The target is a lipoprotein from Pseudomonadaceae.

Target sequence: MDGNNKFFWYALLAGTVALSGCTSLLQGQQYLFPRPDEPSATVRLAYEHGTTLDAMTFNESGCYAGFTPLPNTDGLIEAPVAVGKELVLTYRRVLADSVCQIPFSFTPQEGATYILKSGFWSESRTGILPIFTRDQHYCGLGVIKKIGTQESVEPVQQLHIKTGFACLRFVRQEQ

Starting nanobody, numbered sequentially along the chain: DVQLQASGGGSVQAGGSLRLSCVASQNIISILVMGWYRQVPGSQRERVALIVGASIIYAGSVEGRFTISRDNAKNSIYLQMNNLKPEDSAVYYCRAISNGDYWGQGTQVTVSS

This is the structural model for those sequences.
């Protein structure tokens, strides 16, 4: 069998109860997208190679419980999301020489569209030896809120994962 | 392509203030990264302050003294530099990252003892 990913699949299948499909076993608690008759906002991201956008779920104690990928249709990642309470998303992009992973949160407003934009840049470091020039690579995420004809930059909260005994928490990134 | 026009440099005494401006040729609301770098002769350009989406990142040496801000209506960002020190003397460059990586012309800041 191939590396960790395929071994991980075997381990999960061997210990599972047939409650739902194989993807549900790996993803845990699913994010419940609002129904068409419920108040909602829209999250939108133009697909780029290697990109995923996941909605994160939490149990009543605030511990991480699962994730749900937002659907990608014809190069557009787009879904309705619940409003009025904190939404936690994880942006991830895997390229041959880099990985960008940004968990973040905001509280969606009914009727708004939230357009994600991501980018990569580098900064060179100065040294005195021929091998001292090193590029440091960065990635970032911005969110534009559209409601009616108005556009603004949404002040999302960047998060990081704090491990604890039997509980992963997504906590505010401290300065 | 994004064209950037930097201005506001000059000479001041230590402890003084300057305000740098950078005007973009396009609407800046859709530009993910904008900010200021500086360069002294013989060194690489070093980050001073960046706006990344809604977040702001400062170099440790300027935090508390410099403030970056954005005015979307004027397609501009600003760097308010207070309590200037001789080591802040450099050429200051505006940078924007959108569909490409763009730099403005430098503006010289000189701080005398």
């Amino acid at each position: 069998m191939d590396g960790n990913n395929k071994f991980f699949w075997y381990a999960l299948l061997a210990g599972t109860v047939a409650l739902s499909g194989c993807t549900s076993l790996l993803q845990g608690q699913q994010y419940l997208f609002p129904r068409p008759d419920e108040p909602s906002a829209t999250v939108r991201l133009a697909y780029e190679h290697g990109t995923t956008l996941d909605a994160m779920t939490f149990n009543e104690s605030g511990c991480y419980a699962g994730f749900t990928p937002l659907p990608n249709t014809d190069g557009l990642i787009e879904a309705p999301v619940a409003v009025g309470k904190e939404l936690v998303l994880t942006y991830r992009r895997v390229l041959a020489d880099s990985v960008c992973q940004i968990p973040f949160s905001f509280t969606p407003q009914e009727g708004a569209t939230y357009i994600l934009k991501s980018g990569f840049w580098s900064e060179s470091r100065t040294g005195i030896l021929p091998i001292f020039t090193r590029d440091q690579h960065y990635c970032g995420l911005g969110v534009i809120k559209k409601i009616g004809t108005q556009e603004s930059v949404e002040p999302v909260q960047q998060l990081h994962i704090k491990t604890g005994f039997a509980c992963l928490r997504f906590v505010r990134q401290e300065q | 392509d994004v064209q950037l026009q930097a201005s506001g440099g000059g000479s001041v005494q230590a402890g003084g203030s300057l305000r740098l401006s950078c005007v973009a040729s396009q609407n800046i609301i859709s530009i993910l990264v904008m900010g200021w770098y500086r360069q002294v002769p013989g060194s690489q350009r070093e980050r001073v302050a960046l706006i990344v989406g809604a977040s702001i990142i400062y170099a440790g040496s300027v935090e508390g003294r410099f403030t970056i801000s954005r005015d979307n209506a004027k397609n501009s960002i600003y760097l308010q530099m207070n309590n200037l020190k001789p080591e802040d003397s450099a050429v200051y460059y505006c940078r924007a990252i959108s569909n490409g990586d763009y730099w403005g012309q430098g503006t010289q800041v000189t701080v005398s003892s």

Every structure and binding effect described here is a computed prediction, not a measurement.

## Mutant 1: I29V and S30F

With I29V and S30F in CDR1, the design scores above the starting nanobody. Val29 keeps the isoleucine's packing against target Glu151 and Ser152 and adds Ile144. Ser30 only grazes target Lys117 and Ile144, whereas Phe30 packs against Ile144 and Glu151. Better nonpolar cover for Ile144 is a plausible reason, though the credit cannot be divided between the two mutations. Both go into the running best.

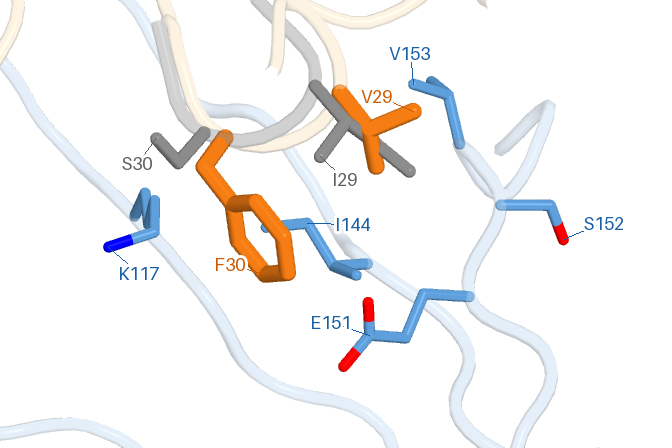
I29V and S30F, with old side chains in gray, new ones in orange, and target residues including Ile144, Glu151 and Ser152 in blue. Only one of the repeated predictions is pictured each time, with dashes for its possible hydrogen bonds; the text goes by what most predictions agree on, which may be fewer bonds.

## Mutant 2: V52S and S55Y

V52S and S55Y, both in CDR2, are far inferior by the score and are dropped. In the running best, Val52 rests on target Trp121 and Gly140, while Ser55 just brushes Gln158. The mutant cannot be placed reliably on the target. Serine may give up useful hydrophobic contact, or tyrosine may be too bulky for its site.

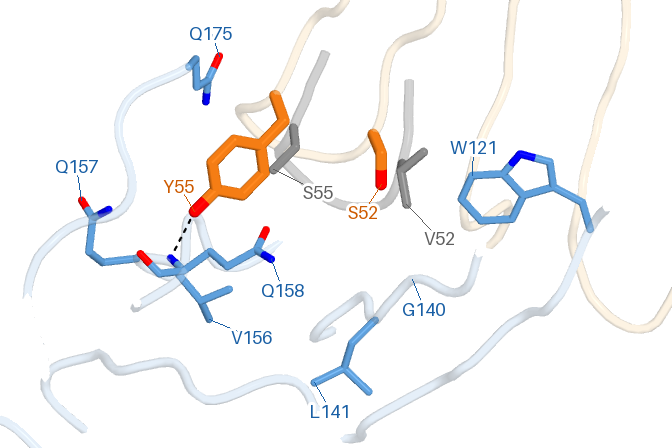
V52S and S55Y near target Trp121, Gly140 and Gln158.

## Mutant 3: V33D and S55A

Pairing V33D in CDR1 with S55A in CDR2 has a strongly negative predicted effect, and neither is kept. No dependable binding mode emerges. Binder Ser55 has little contact to lose, but Val33 lies against target Trp121. I suspect the aspartate, since burying a carboxylate against an indole ring costs hydration, although this pair does not isolate it.

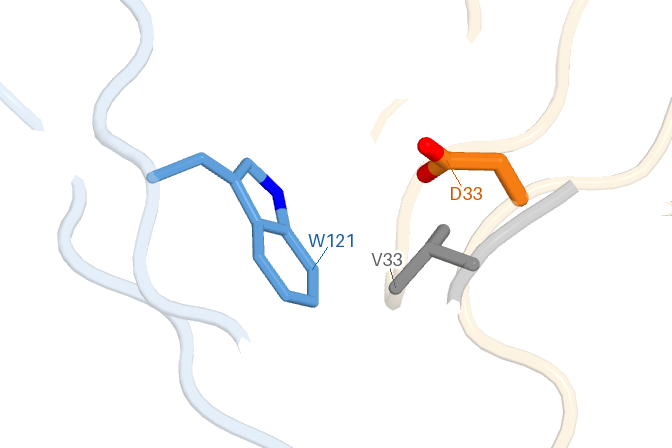
V33D beside target Trp121.

## Mutant 4: S98D

S98D, in CDR3, is expected to enhance affinity and joins the running best. Ser98 has no consistent partner, whereas Asp98 forms a salt bridge with target Lys117, which also gains a hydrogen bond to the backbone of binder Phe30. These polar gains apparently outweigh two costs: binder Val29 loses target Ile144, and binder Arg47 comes close to the like charge of target Arg125.

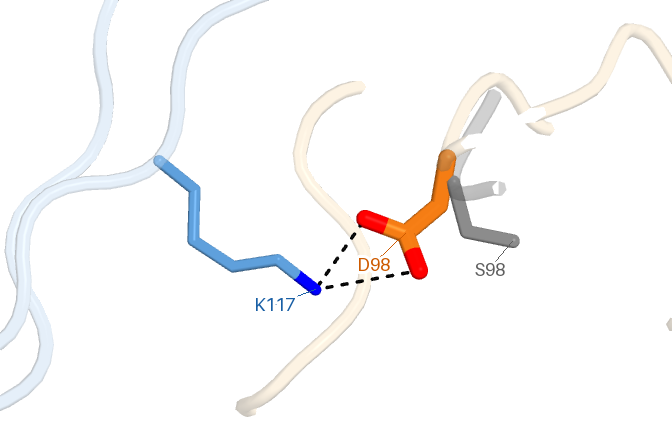
S98D with target Lys117.

## Mutant 5: V33P and G53Q

Combining V33P in CDR1 with G53Q in CDR2 scores far below the running best, which stands. The prediction settles on no convincing complex. Proline replaces a valine that packs on target Trp121, and it also restricts the backbone. Glutamine adds a side chain where Gly53 skims target Leu141, Gly142 and Val153, perhaps with little room to spare. Either could be responsible.

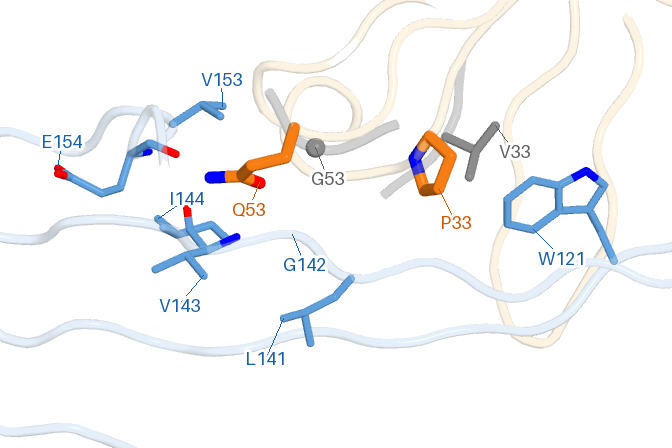
G53Q and V33P superposed on the earlier design, with target Trp121, Leu141, Gly142 and Val153.

## Mutant 6: L32P and I56T

With L32P in CDR1 and I56T in CDR2, the modelled interface improves, and both are carried forward. Leu32 packs against target Ser118, Gly119, Gly140 and Leu141; the more compact Pro32 sits on Lys117 and Ser118. Binder position 56 has no steady contact before or after.

The neighbors rearrange as well. Binder Val29 regains target Ile144, binder Arg95 packs on Trp121, and binder Ile97 reaches Gly119. Meanwhile, binder Val52 leaves Trp121, and target Lys117 loses both the Asp98 salt bridge and the Phe30 hydrogen bond. Proline may stiffen CDR1 in a shape that seats better, but a contribution from Thr56 cannot be excluded.

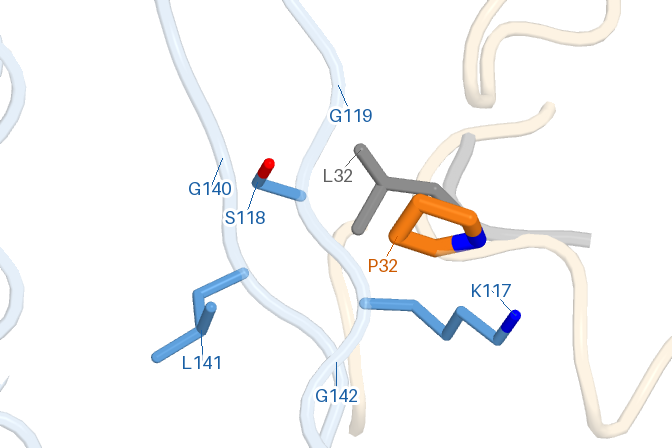
L32P among target Lys117, Ser118, Gly119, Gly140 and Leu141.

## Mutant 7: P32R

P32R, in CDR1, is expected to reduce affinity sharply, so proline stays. The packing on target Lys117 and Ser118 gives way to a complex too uncertain to read. Arginine would free the loop's backbone and bring a long, positive side chain toward Lys117, and both seem unsuited to this spot.

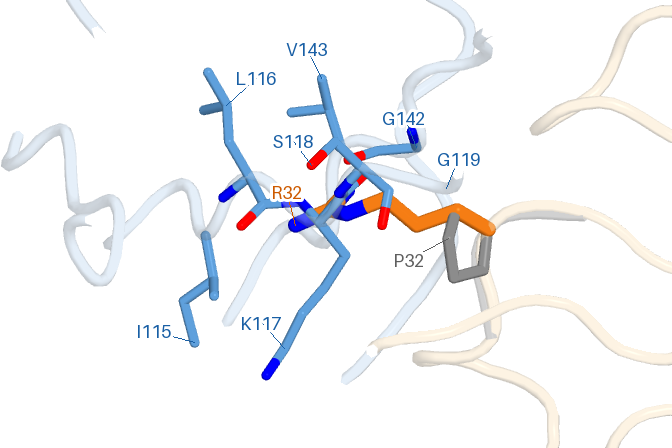
P32R superposed on the earlier design, with target Lys117, Ser118 and Gly119.

## Mutant 8: G53R

The CDR2 mutation G53R is far inferior by the score and is discarded. Gly53 lightly touches target Leu141, Gly142 and Val153, and with arginine the nanobody finds no reliable position. Because this is a single mutation, it shows that a lightly contacting residue can matter, probably through its small size or the backbone angles glycine allows.

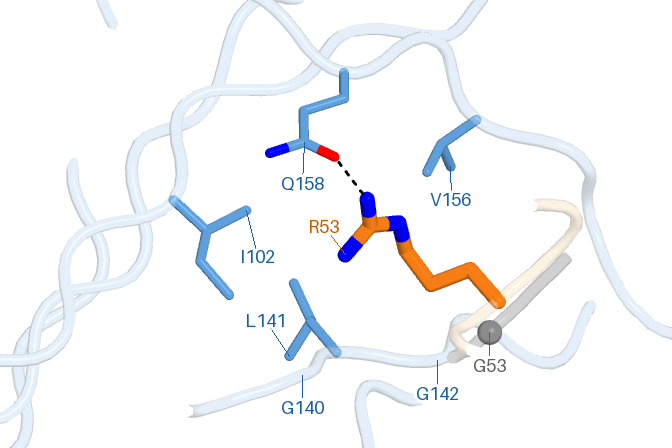
G53R near target Gly140, Leu141, Gly142 and Val156.

## Mutant 9: A54Y and D98F

A54Y in CDR2 and D98F in CDR3 together score far below the running best and are not retained. Binder Ala54 packs on target Pro155, while Asp98 by now only grazes Ser118, Gly119 and Phe120. The mutant yields no trustworthy arrangement. Either aromatic ring may be too large for its place, and the pair does not tell us which.

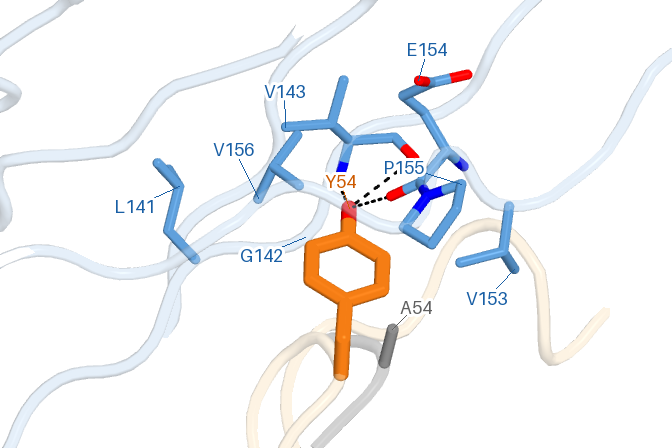
A54Y with target Val153, Glu154, Pro155 and Val156.

## Mutant 10: P32Q

With P32Q in CDR1, the modelled interface deteriorates greatly, and the running best is unchanged. The nanobody adopts a different pose: where Pro32 packs on target Lys117 and Ser118, Gln32 hydrogen-bonds to the backbone of Val156. Glutamine is neutral, so charge alone is unlikely to explain the earlier arginine result. With leucine and proline both accommodated, the position seems to prefer a nonpolar residue.

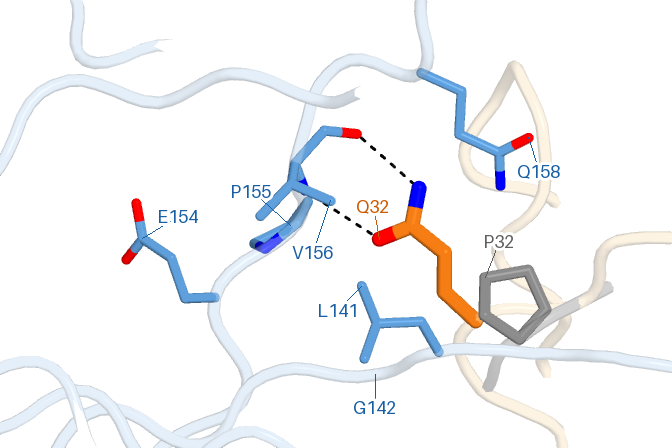
P32Q with the two binders superposed, near target Glu154, Pro155 and Val156.

## Mutant 11: G53E

The predicted effect of G53E in CDR2 is strongly negative, and glycine is retained. Locally, Glu53 makes more contact than glycine, packing on target Gly142 and Val156 and hydrogen-bonding to the Val156 backbone. Binder Phe30 also picks up target Lys117. However, binder Val29 loses target Glu151, and binder Arg95 loses its hydrogen bond to the Ser122 backbone. My reading is that making room for a side chain here disturbs better contacts elsewhere.

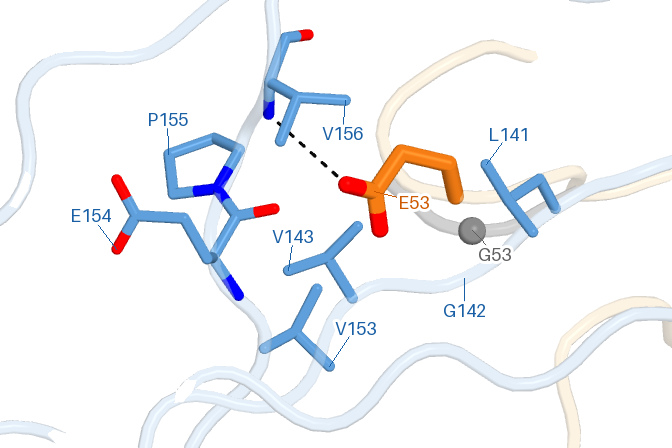
G53E among target Leu141, Gly142, Val153 and Val156.

## Mutant 12: A54V and R95Y

A54V in CDR2 with R95Y in CDR3 is expected to reduce affinity greatly, and both are set aside. No credible docking results. In the running best, Arg95 packs on target Trp121 and hydrogen-bonds to the Ser122 backbone, a dual role that a rigid tyrosine may not reproduce. Valine could also crowd target Pro155, where binder Ala54 fits.

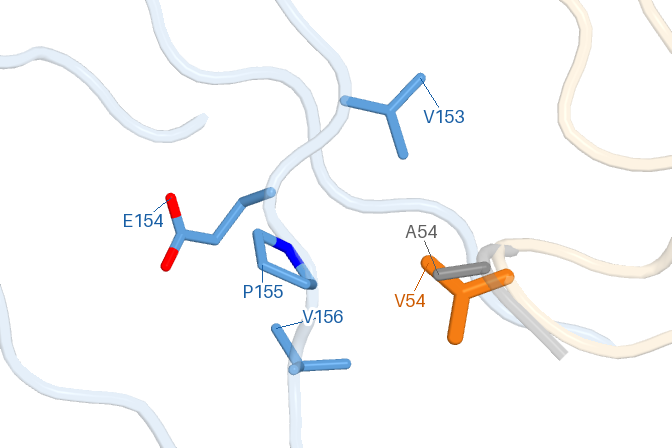
A54V beside target Val153, Glu154, Pro155 and Val156.

## Mutant 13: V33Y and I97V

The mutant carrying V33Y in CDR1 and I97V in CDR3 scores far below the running best and goes no further. Its placement on the target is uncertain. Both original residues pack on target Trp121, and Ile97 also meets Gly119. Enlarging one and trimming the other may spoil a close fit around the indole, even though the surface stays largely hydrophobic.

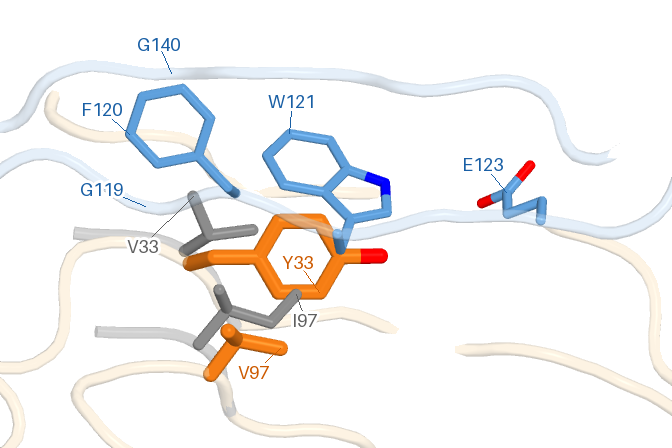
I97V and V33Y around target Gly119, Trp121 and Gly140.

## Mutant 14: F30L and L50T

F30L in CDR1 and L50T in CDR2 are together inferior by the score, so Phe30 and Leu50 remain. Leu30 holds on to target Ile144 but loses the phenylalanine's contact with Glu151. Thr50 hardly reaches target Trp121, against which Leu50 packs. Binder Val33 gains target Gly140, apparently too little to offset thinner packing at two sites.

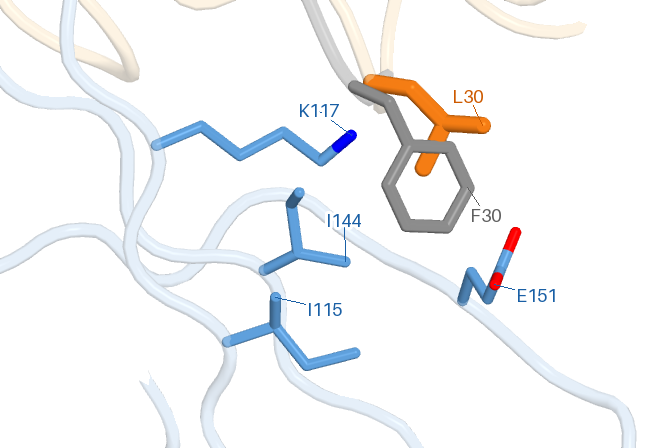
F30L with target Ile115, Lys117, Ile144 and Glu151.

## Mutant 15: N99D

N99D, in CDR3, leaves the score essentially level and is not adopted. Asn99 makes only glancing contact with target Glu48, and Asp99 puts a like charge near that loop residue. The expected repulsion has no clear cost, perhaps because water screens it at the edge of the interface.

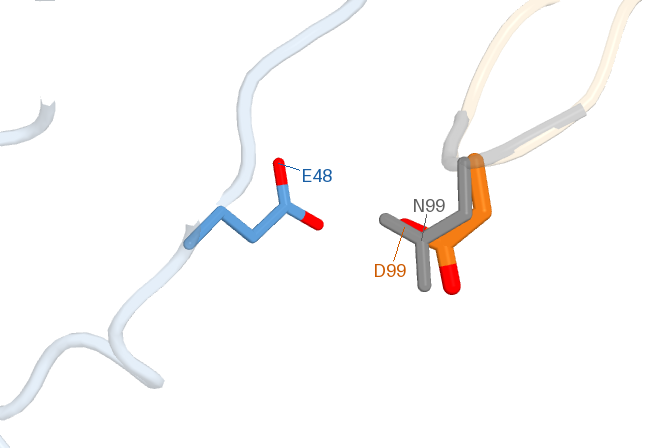
N99D near target Glu48.

## Mutant 16: V33P and R95H

When V33P in CDR1 is combined with R95H in CDR3, the predicted effect is strongly negative, and the running best holds. There is no well-defined complex to inspect. Both mutations alter residues that pack on target Trp121, and histidine is probably too short to keep the arginine's hydrogen bond to the Ser122 backbone. Proline at 33 has now appeared in two poorly scoring mutants, though never alone.

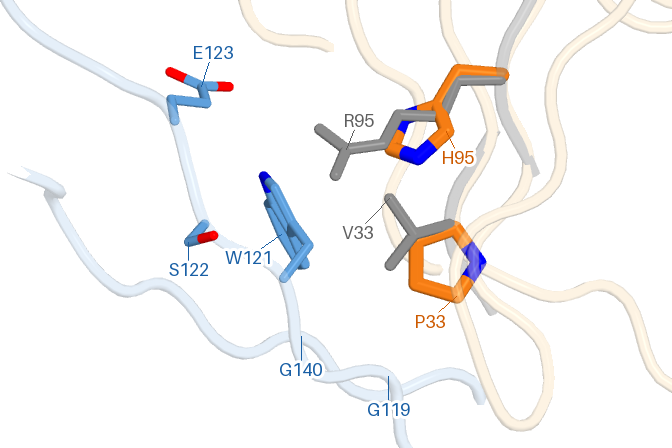
V33P and R95H superposed on the earlier design, with target Trp121, Ser122 and Glu123.

## Mutant 17: V29F and L50D

V29F in CDR1 with L50D in CDR2 is far inferior by the score, and neither is kept. The nanobody sits differently on the target. Position 29 leaves target Ile144, Glu151 and Ser152 for Trp121, Glu123 and Tyr138, while position 50 trades Trp121 for Val153. An aspartate that suits the tryptophan poorly, a phenylalanine too large for the valine's site, or both could drive the shift.

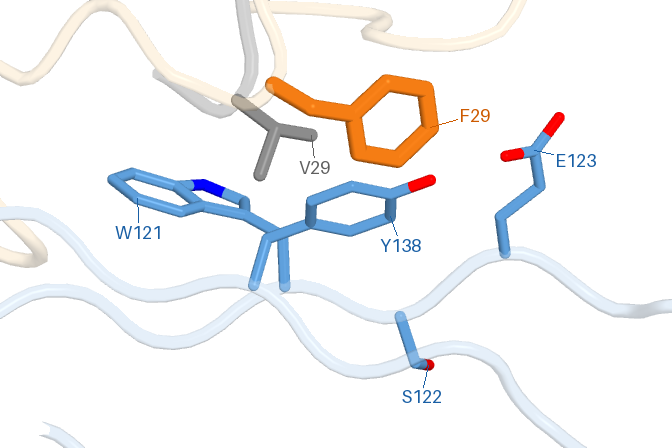
V29F with the two binders superposed, near target Trp121, Glu123 and Tyr138.

## What the predictions favor

The best design overall is mutant 6, which carries I29V, S30F, L32P, I56T and S98D. It scores far above the starting nanobody, and its interface is predicted with confidence.

Final sequence: DVQLQASGGGSVQAGGSLRLSCVASQNIVFIPVMGWYRQVPGSQRERVALIVGASTIYAGSVEGRFTISRDNAKNSIYLQMNNLKPEDSAVYYCRAIDNGDYWGQGTQVTVSS

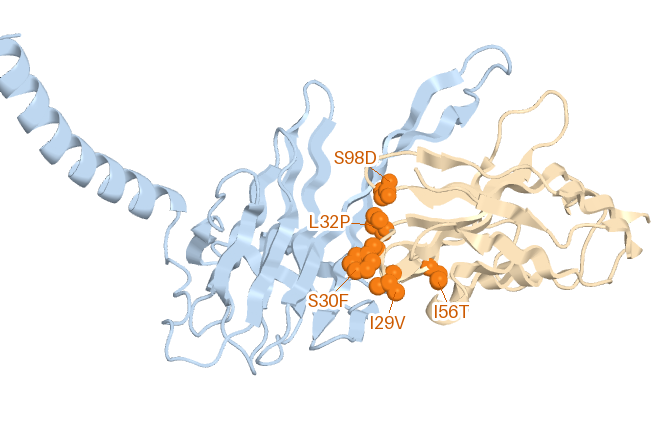
The whole final complex, with the target in pale blue, the binder in pale orange and side chains that differ from the start as orange spheres.

The modelled interface lies mainly on the target's strands and centers on Trp121. The predictions favor surrounding that ring with medium-sized aliphatic side chains, binder Val33, Leu50 and Ile97, together with Arg95, which also hydrogen-bonds to the target Ser122 backbone. Every mutant altering these positions scores lower, although each carries two mutations. Next door, target Glu123 takes a hydrogen bond from framework Tyr37 and a salt bridge from framework Arg47; neither is tested by mutation.

In CDR1, the favored arrangement is a small hydrophobic Val29 and an aromatic Phe30 over target Ile144 and Glu151, with a compact, nonpolar Pro32 against Lys117 and Ser118. In CDR2, it is glycine at 53, flanked by Val52 on target Gly140 and Ala54 on Pro155, with Ser55 hydrogen-bonding to Gln175. Binder Asp98 helps when introduced, but its salt bridge is absent from the final model, so that pairing looks dispensable.

The clearest things to avoid are long polar or charged side chains at binder positions 32 and 53. Less directly, the predictions argue against charge, added bulk or lost packing around target Trp121. They also disfavor new local contacts that come at the price of shifting the nanobody or loosening its existing hold.